User: How does a binder grip a surface where carboxylates, which are costly to strip of water, lie beside greasy side chains that readily shed it? That is the problem at this site on a DUF6455 domain-containing protein from Rhodobacterales. The binder is a nanobody.

Target sequence: MSEDAHRAYHEHLLGRMADVLGLDLDLEVDLTRLSRAQVERAVKRCMQCPDPSGCEIWLEEHGAGTDEAPQLCMNKALLEHLRDSY

Starting nanobody: EVQLVESGGGLVQPGGSLTLSCAASGFIFSILTFAWYRQAPGKKRELVAGILSNGTAVYMDSVKGRFTISRDNAKNSVYLQMNSLRAEDTAVYYCATRVWYYPSSGIPYQLELWGQGTLVTVSS

In silico complex, binder last:
Amino acid sequence: MSEDAHRAYHEHLLGRMADVLGLDLDLEVDLTRLSRAQVERAVKRCMQCPDPSGCEIWLEEHGAGTDEAPQLCMNKALLEHLRDSY
Amino acid sequence: EVQLVESGGGLVQPGGSLTLSCAASGFIFSILTFAWYRQAPGKKRELVAGILSNGTAVYMDSVKGRFTISRDNAKNSVYLQMNSLRAEDTAVYYCATRVWYYPSSGIPYQLELWGQGTLVTVSS
């Protein structure tokens, strides 16, 4: 998998995680609650995930939505902060 | 096929009210964030309001206190109540969301979905 494909895969995982938690990261940027630099750092954290396959399984199990990110998620603190700060 | 269809636009006098509706089909509506955008002649498209899956509404300063966004998950619909309308609110209004497309092979990718737009004209 190319570096671009590896990044795109994690952009997808991060985007799905946000959706499942009821967030839209592009909207957060439009609202200036999140910068593009912060999104870039979040993608890089996601690319360091030790268990992307476990993340996929978790996302399938929680596709209808949930209140809490899984403990393994490298972006758990960020995502839960964005949701909780509304 | 996944579609967003706006309705409710029309001609109204300054100070008047309109309700826009956005009907969605073909996806899991309840977990998605929806937004209304508008585009006036000669201007770039701008965000008006957004609504998160849990019903939290957000507004740009130009419409706060005058516009209310809401959603009805049972009807797969998003609404924009527009009160105290002004001439500068004249625009084509679009409902939008972002969904992930899962091709039979390859990496999923994000699609921006837009309705066809509904014209709101505020004129004396």

Reply: Every structure and binding outcome here is computed, not measured. Numbering runs sequentially along each chain, without an antibody scheme. At the start, the binder's CDR3 loop lies along the target helix bearing Ala8 and His12, its CDR2 meets target Tyr86, and its framework touches target Leu27, Asp30 and Leu31. Each trial is compared with the best design so far, called the reference.

User: Binder Trp100, in CDR3, rests against target Glu11, His12 and Gly15 and hydrogen-bonds to Asp19. How would W100K fare?

Reply: Likely worse than the reference. No reliable bound arrangement emerges. Lysine offers charge near acidic residues, but probably cannot replace the broad indole ring lying against the helix.

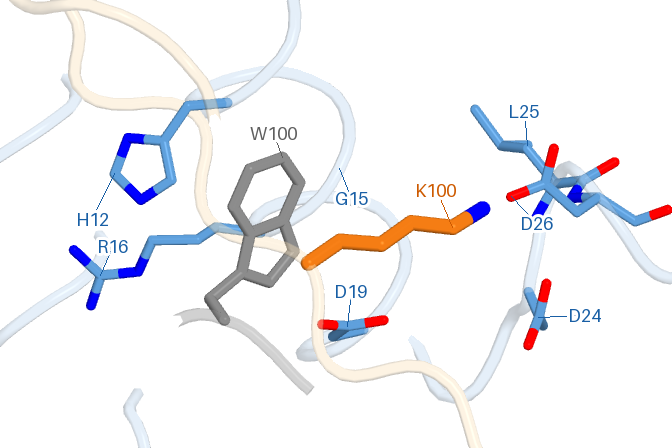
W100K is laid onto the earlier design's pose, with the old side chain gray, the new one orange and target residues, including His12, Gly15 and Asp19, blue. These views use one predicted model apiece and draw its polar contacts as dashes; some don't hold up in repeat predictions, and the text doesn't count them.

User: Binder Gln110, also in CDR3, just grazes target Asp26. Is Q110K bad news for binding?

Reply: No, it is predicted to be good news. Lys110 forms salt bridges with target Asp19 and Asp26, although binder Arg98 loses its bridge to target Asp24. A positive charge seems to suit this acidic patch better than a neutral amide. Q110K joins the reference.

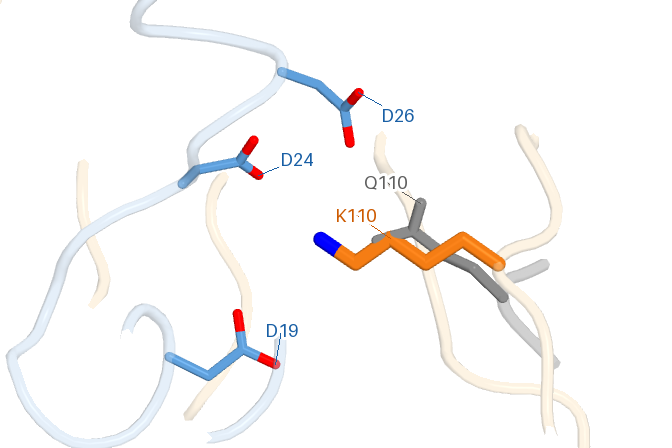
Q110K is shown with target Asp19, Asp24 and Asp26.

User: In CDR3, binder Ile107 sits against target Ala5, Ala8 and Tyr9. Predict the consequence of I107V for target engagement.

Reply: Probably no change. Valine keeps target Ala8 and Tyr9 but gives up Ala5, so a smaller side chain with the same branching appears sufficient. The reference keeps isoleucine.

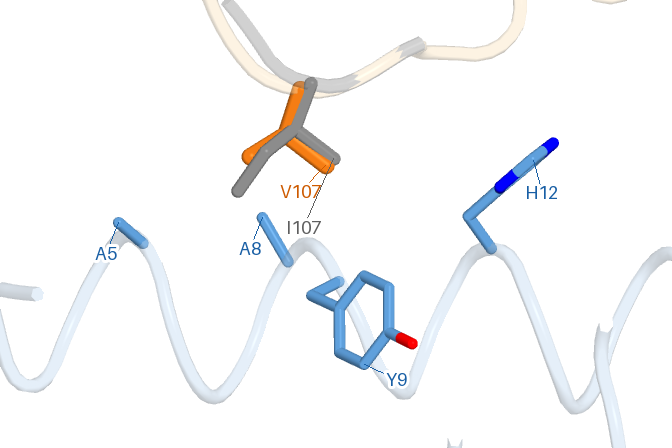
I107V is shown with target Ala5, Ala8, Tyr9 and His12.

User: Binder Thr33 in CDR1 touches target Asp24, binder Tyr102 in CDR3 touches target His12, and binder Ile107 covers target Ala5, Ala8 and Tyr9. Should we expect T33P+Y102K+I107L to improve the binder?

Reply: No, expect a decline. Pro33 meets target Gly22 and Asp24, Lys102 lies against target Arg16, and Leu107 holds no lasting contact. Binder Trp100 also loses its hydrogen bond to target Asp19. CDR3 may be loosening from the helix, but no single replacement can be blamed.

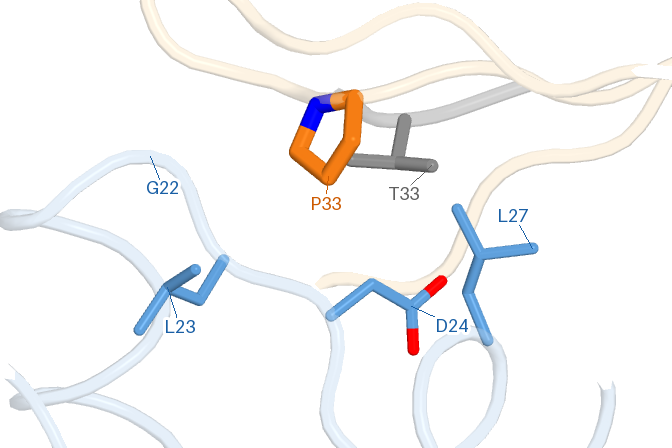
T33P is shown with target Gly22, Leu23, Asp24 and Leu27.

User: Binder Lys110 pairs with target Asp19 and Asp26. Is K110N an upgrade or a downgrade?

Reply: A large predicted downgrade, with no dependable placement on the target. Asparagine is shorter and uncharged, so the loss of the salt bridges is the likely cause.

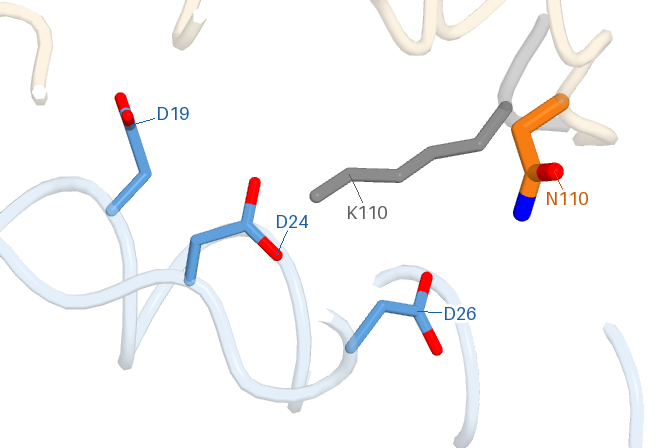
K110N is shown with target Asp19, Asp24 and Asp26.

User: Binder Thr33 leans on target Asp24. Were the binder to carry T33Y, how would it fare?

Reply: Likely worse than the reference. Tyrosine reaches target Leu27 as well as Asp24, while binder Arg98 trades its salt bridge with target Asp30 for one with Asp24. The bulky ring may disturb the neighbouring charge pairs by more than its added contact repays.

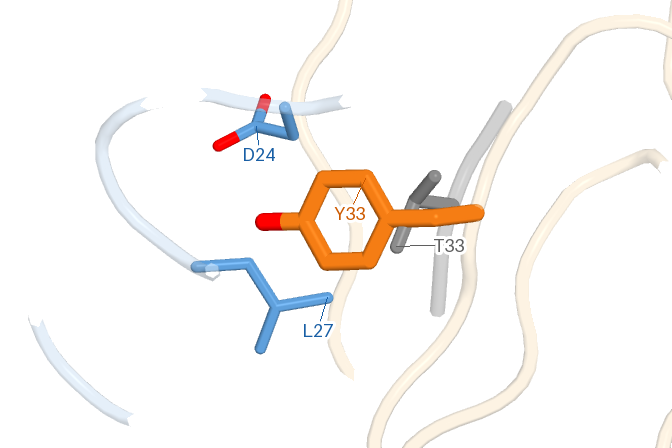
T33Y is shown with target Asp24 and Leu27.

User: Binder Pro108, in CDR3, nestles against target His12. Is P108H bad news for binding?

Reply: Yes, the prediction is very bad news. The variant finds no convincing binding mode. Proline restricts the backbone and presents a compact nonpolar ring, and histidine may sacrifice both loop shape and fit.

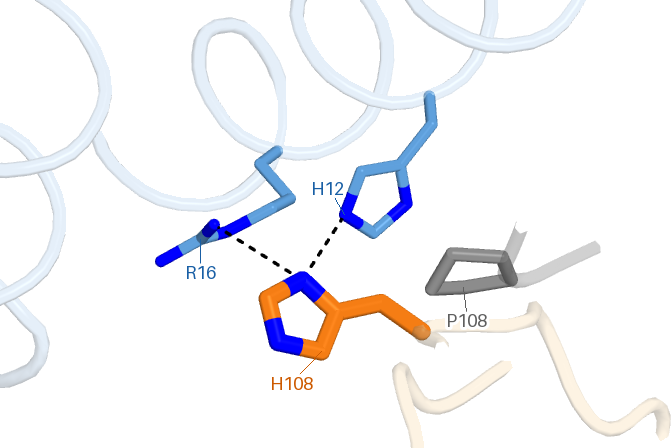
P108H is shown with target His12 and Arg16.

User: Binder Val58 in CDR2 contacts target Leu31 and Tyr86. In CDR3, Tyr102 contacts target His12, and Ile107 contacts target Ala5, Ala8 and Tyr9. What would V58L+Y102F+I107G do to engagement?

Reply: Probably weaken it greatly. The complex is too uncertain to read contacts from. Glycine removes a nonpolar side chain and frees the backbone, which is a plausible cause, but this trial cannot separate the replacements.

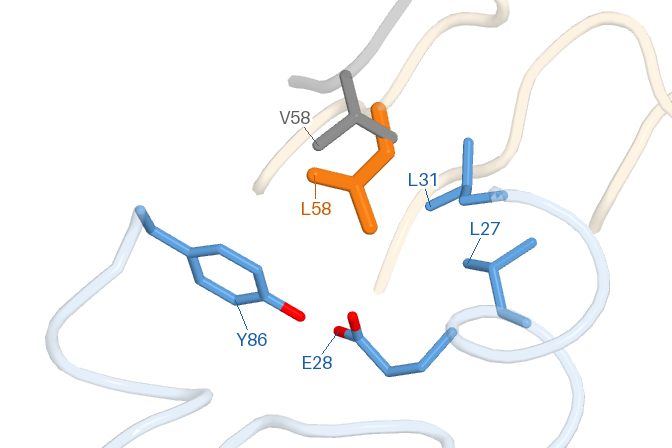
V58L is shown with target Leu27, Leu31 and Tyr86.

User: Given the salt bridges from binder Lys110 to target Asp19 and Asp26, should we expect improvement from K110E?

Reply: No, expect a steep decline. No trustworthy bound structure results. Glutamate would put a negative charge among the target's aspartates, presumably turning attraction into repulsion.

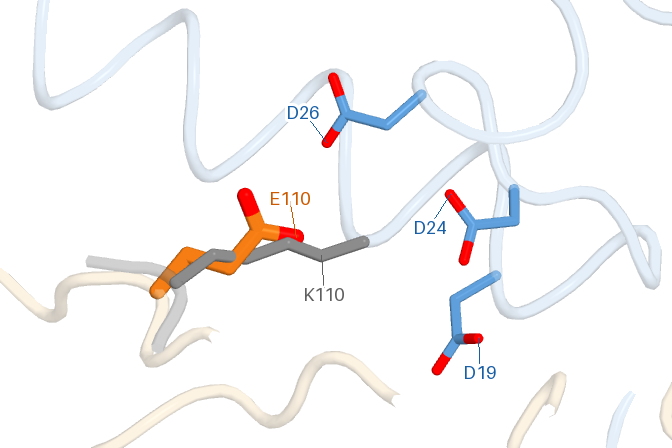
K110E is shown with target Asp19, Asp24 and Asp26.

User: Binder Ser53, in CDR2, only brushes Gly22 in a target loop. Is S53R an upgrade or a downgrade?

Reply: A predicted upgrade. Arginine lies against target Gly22 and hydrogen-bonds to the backbone of target Asp19. Its length probably lets it reach a partner that serine cannot. The reference now carries Q110K+S53R.

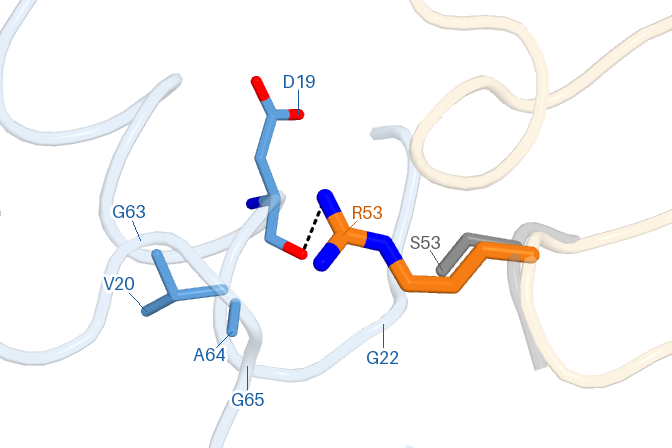
S53R is shown with target Asp19, Gly22 and Gly63.

User: With binder Arg53 now touching target Gly22 and the Asp19 backbone, how would R53H compare?

Reply: Likely worse than the reference. Histidine only skims those residues, and the backbone hydrogen bond disappears. Binder Tyr102 gains packing and a hydrogen bond with target His12, apparently too little to compensate. Like serine, histidine seems to lack the reach, and it is mostly uncharged.

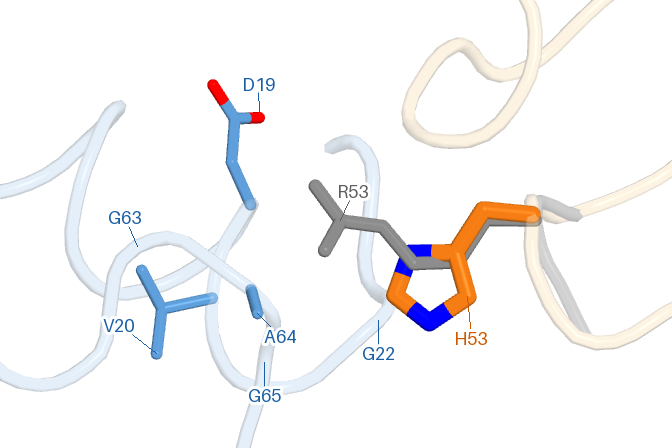
R53H is shown with target Asp19, Gly22 and Gly63.

User: Binder Leu52, in CDR2, rests on target Tyr86. Would L52F be bad news?

Reply: No, it is predicted to be neither good nor bad. Phenylalanine keeps target Tyr86 and adds Leu23, Asp24 and Leu27, while binder Trp100 loses contact with target Arg16. The gains and the loss may cancel. Leucine stays.

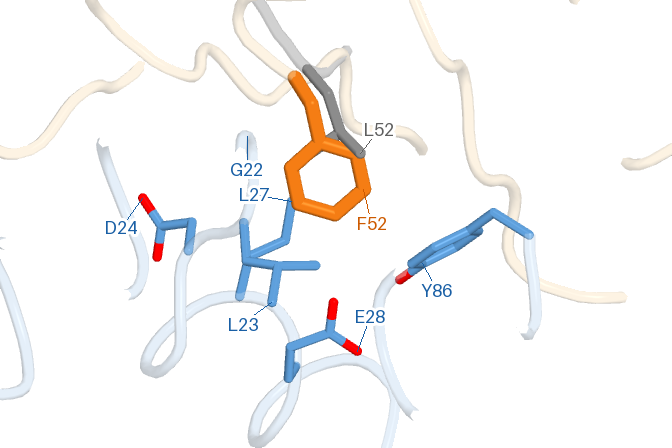
L52F is shown with target Leu23, Asp24, Leu27 and Tyr86.

User: Return to binder Pro108, against target His12. Predict the consequence of P108R.

Reply: Probably much weaker engagement, without a well-defined complex. Nearby target Arg16 could repel arginine, but histidine also fared very poorly here, so losing proline's shape and rigidity is the simpler inference.

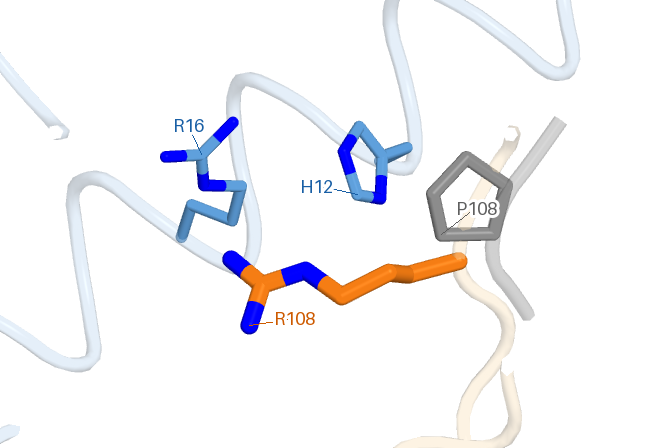
P108R is shown with target His12 and Arg16.

User: Binder Val58 touches target Leu31 and Tyr86. In CDR3, Tyr101 has no stable contact, and Tyr102 now only grazes target His12 and Arg16. Should V58L+Y101I+Y102V improve the binder?

Reply: Yes, improvement is expected. Leu58 keeps valine's partners and adds target Leu27, Ile101 makes no lasting contact, and Val102 just brushes target His12. Elsewhere, binder Thr33 gains a hydrogen bond to target Asp24, and binder Leu52 moves from target Tyr86 to Leu23. Binder Arg53 settles against target Asp19, giving up its backbone hydrogen bond and its contact with Gly22. Fuller coverage of the nonpolar patch may help, though the credit cannot be divided. All three replacements enter the reference.

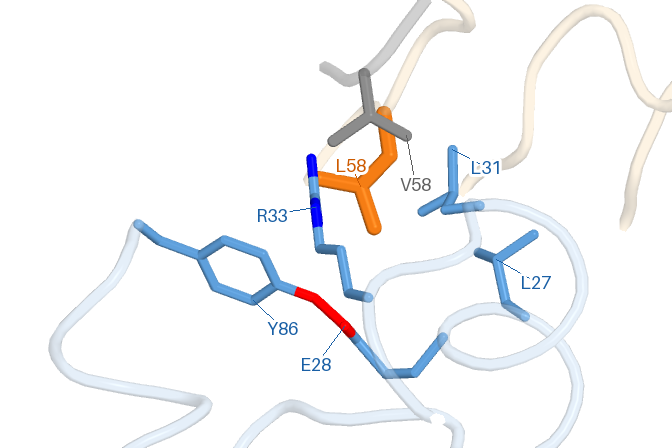
V58L is shown with target Leu27, Glu28, Leu31 and Tyr86.

User: Binder Arg53 now forms a salt bridge with target Asp19 and a hydrogen bond to the target's Gly63 backbone. Binder Leu58 covers target Leu27, Leu31 and Tyr86, and binder Lys110 pairs with target Asp26. Is R53S+L58M+K110E an upgrade or a downgrade?

Reply: A severe downgrade in the prediction, with no credible docking. K110E was very damaging alone, and R53S undoes an earlier gain, so lost charge complementarity probably explains it. Methionine's own effect remains unknown.

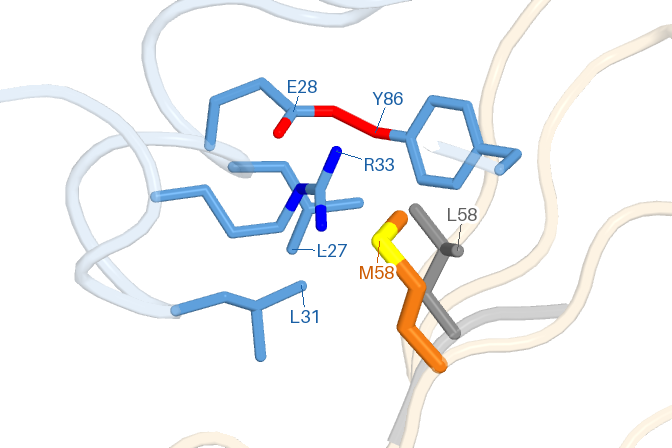
L58M is shown with target Leu27, Leu31 and Tyr86.

User: Binder Ile31, in CDR1, touched target Ala64 at the start but has no persistent partner in the reference. How would I31D fare?

Reply: Likely on par with the reference. Aspartate finds no partner either, and probably sits too far from the target's carboxylates for its charge to matter. Isoleucine is retained.

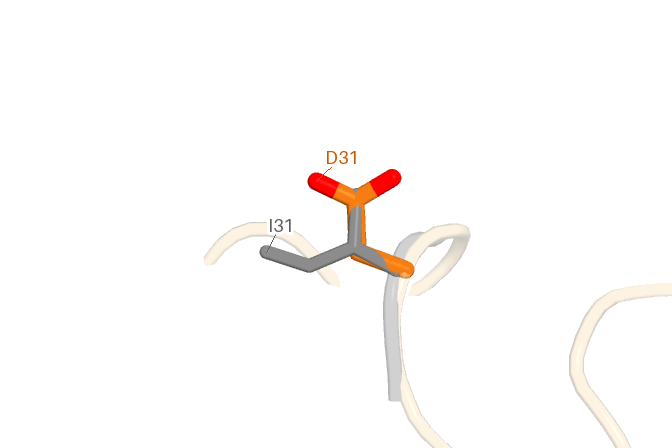
I31D is shown with no target residue close enough to draw.

User: Binder Val102 lightly touches target His12, while binder Phe34 in CDR1 and Ser104 in CDR3 make no sustained contact. Is F34L+V102P+S104P bad news?

Reply: Yes, it is predicted to be very bad news. None of the new residues holds on to the target, yet binder Leu52 regains target Tyr86 and binder Ile107 regains target Ala8 and Tyr9. These contacts do not explain the decline. The prolines might strain CDR3, or Leu34 might unsettle the nanobody's core.

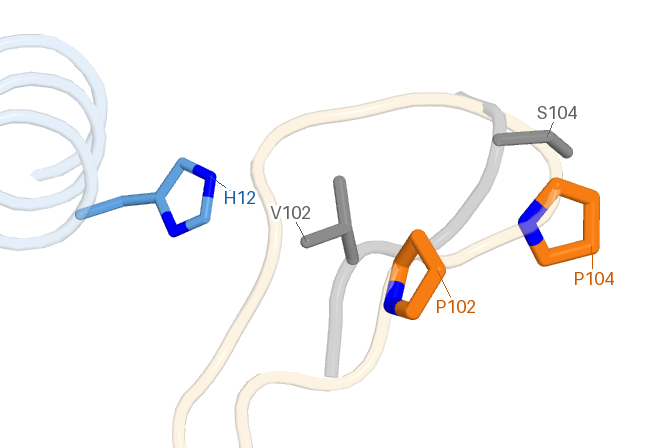
V102P+S104P is shown with target His12.

User: In the reference, binder Ile107 rests on target Ala5. Predict the effect of I107L alone on engagement.

Reply: Probably far weaker engagement. Leucine touches target Ala5 and Ala8, so lost contact is not the explanation. Isoleucine and valine, which was tolerated in an earlier reference, both branch at the beta carbon. Leucine branches farther out and may support the loop's shape less well.

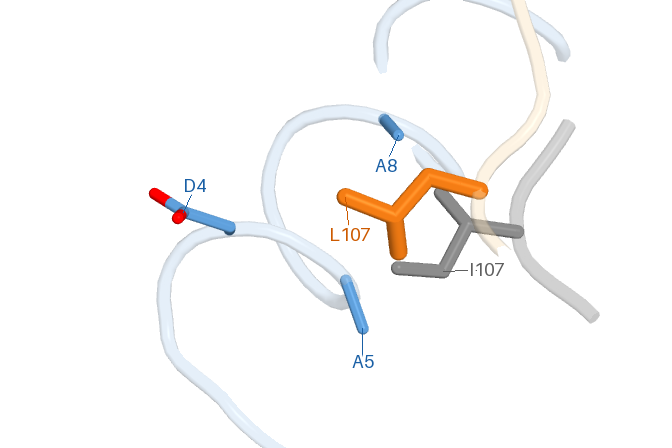
I107L is shown with target Asp4, Ala5 and Ala8.

User: Binder Ser104 has no regular partner on the target. If we introduced S104P alone, should we expect improvement?

Reply: No, expect no meaningful change. Pro104 also stays clear of the target, while binder Pro108 gains contact with target Ala8 and Tyr9. The decline with F34L+V102P+S104P therefore probably arose from the other replacements or from the combination. Serine stays.

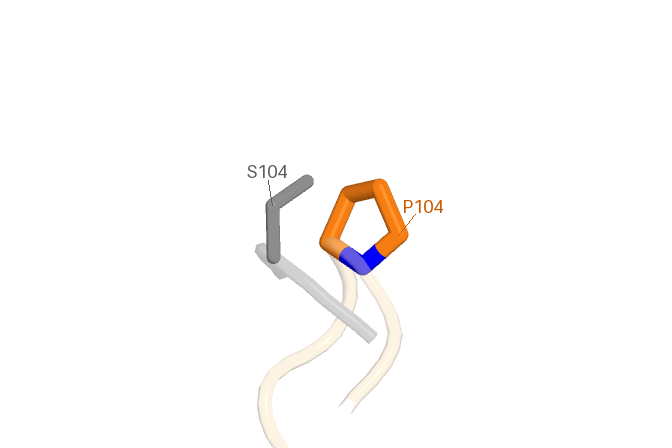
S104P is shown with no target residue near enough to draw.

User: Which design comes out best overall?

Reply: The one carrying S53R+V58L+Y101I+Y102V+Q110K. It is predicted to bind far better than the starting nanobody, and its interface is modelled with confidence.

Final sequence: EVQLVESGGGLVQPGGSLTLSCAASGFIFSILTFAWYRQAPGKKRELVAGILRNGTALYMDSVKGRFTISRDNAKNSVYLQMNSLRAEDTAVYYCATRVWIVPSSGIPYKLELWGQGTLVTVSS

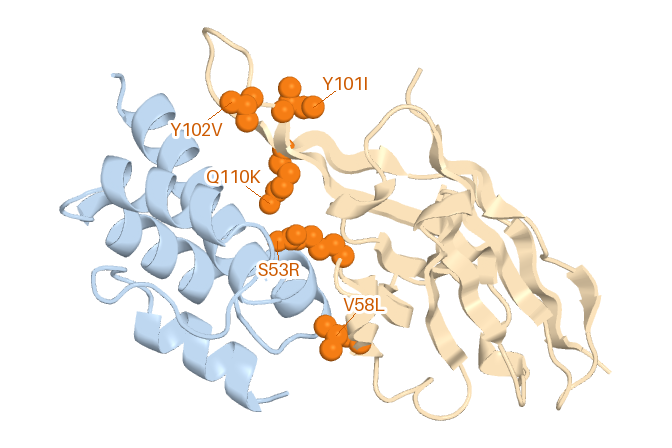
The whole final complex is shown with the target pale blue, the binder pale orange and the side chains that differ from the start as orange spheres.

User: What does this target want from a binder?

Reply: The predictions favor long, positive side chains facing its aspartates: binder Lys110 at target Asp26, Arg53 at target Asp19, and Arg98, never itself varied, at target Asp30. Binder Thr33 and Tyr37 add hydrogen bonds to target Asp24 and Asp30, respectively.

Along the target helix from Ala5 to His12, they favor a CDR3 with broad, aromatic Trp100, a beta-branched residue at 107 and rigid Pro108. The target's Leu27, Leu31 and Tyr86 take nonpolar cover from binder Leu47, Leu58 and Met60, though Leu58 was favored only together with Ile101 and Val102.

They argue against a neutral or acidic residue at binder position 110, a shorter one at 53, tyrosine at 33, leucine at 107, and trading Trp100 or Pro108 for a basic residue. Positive charge appears to pay where it reaches the acidic patch without displacing a side chain that already fits.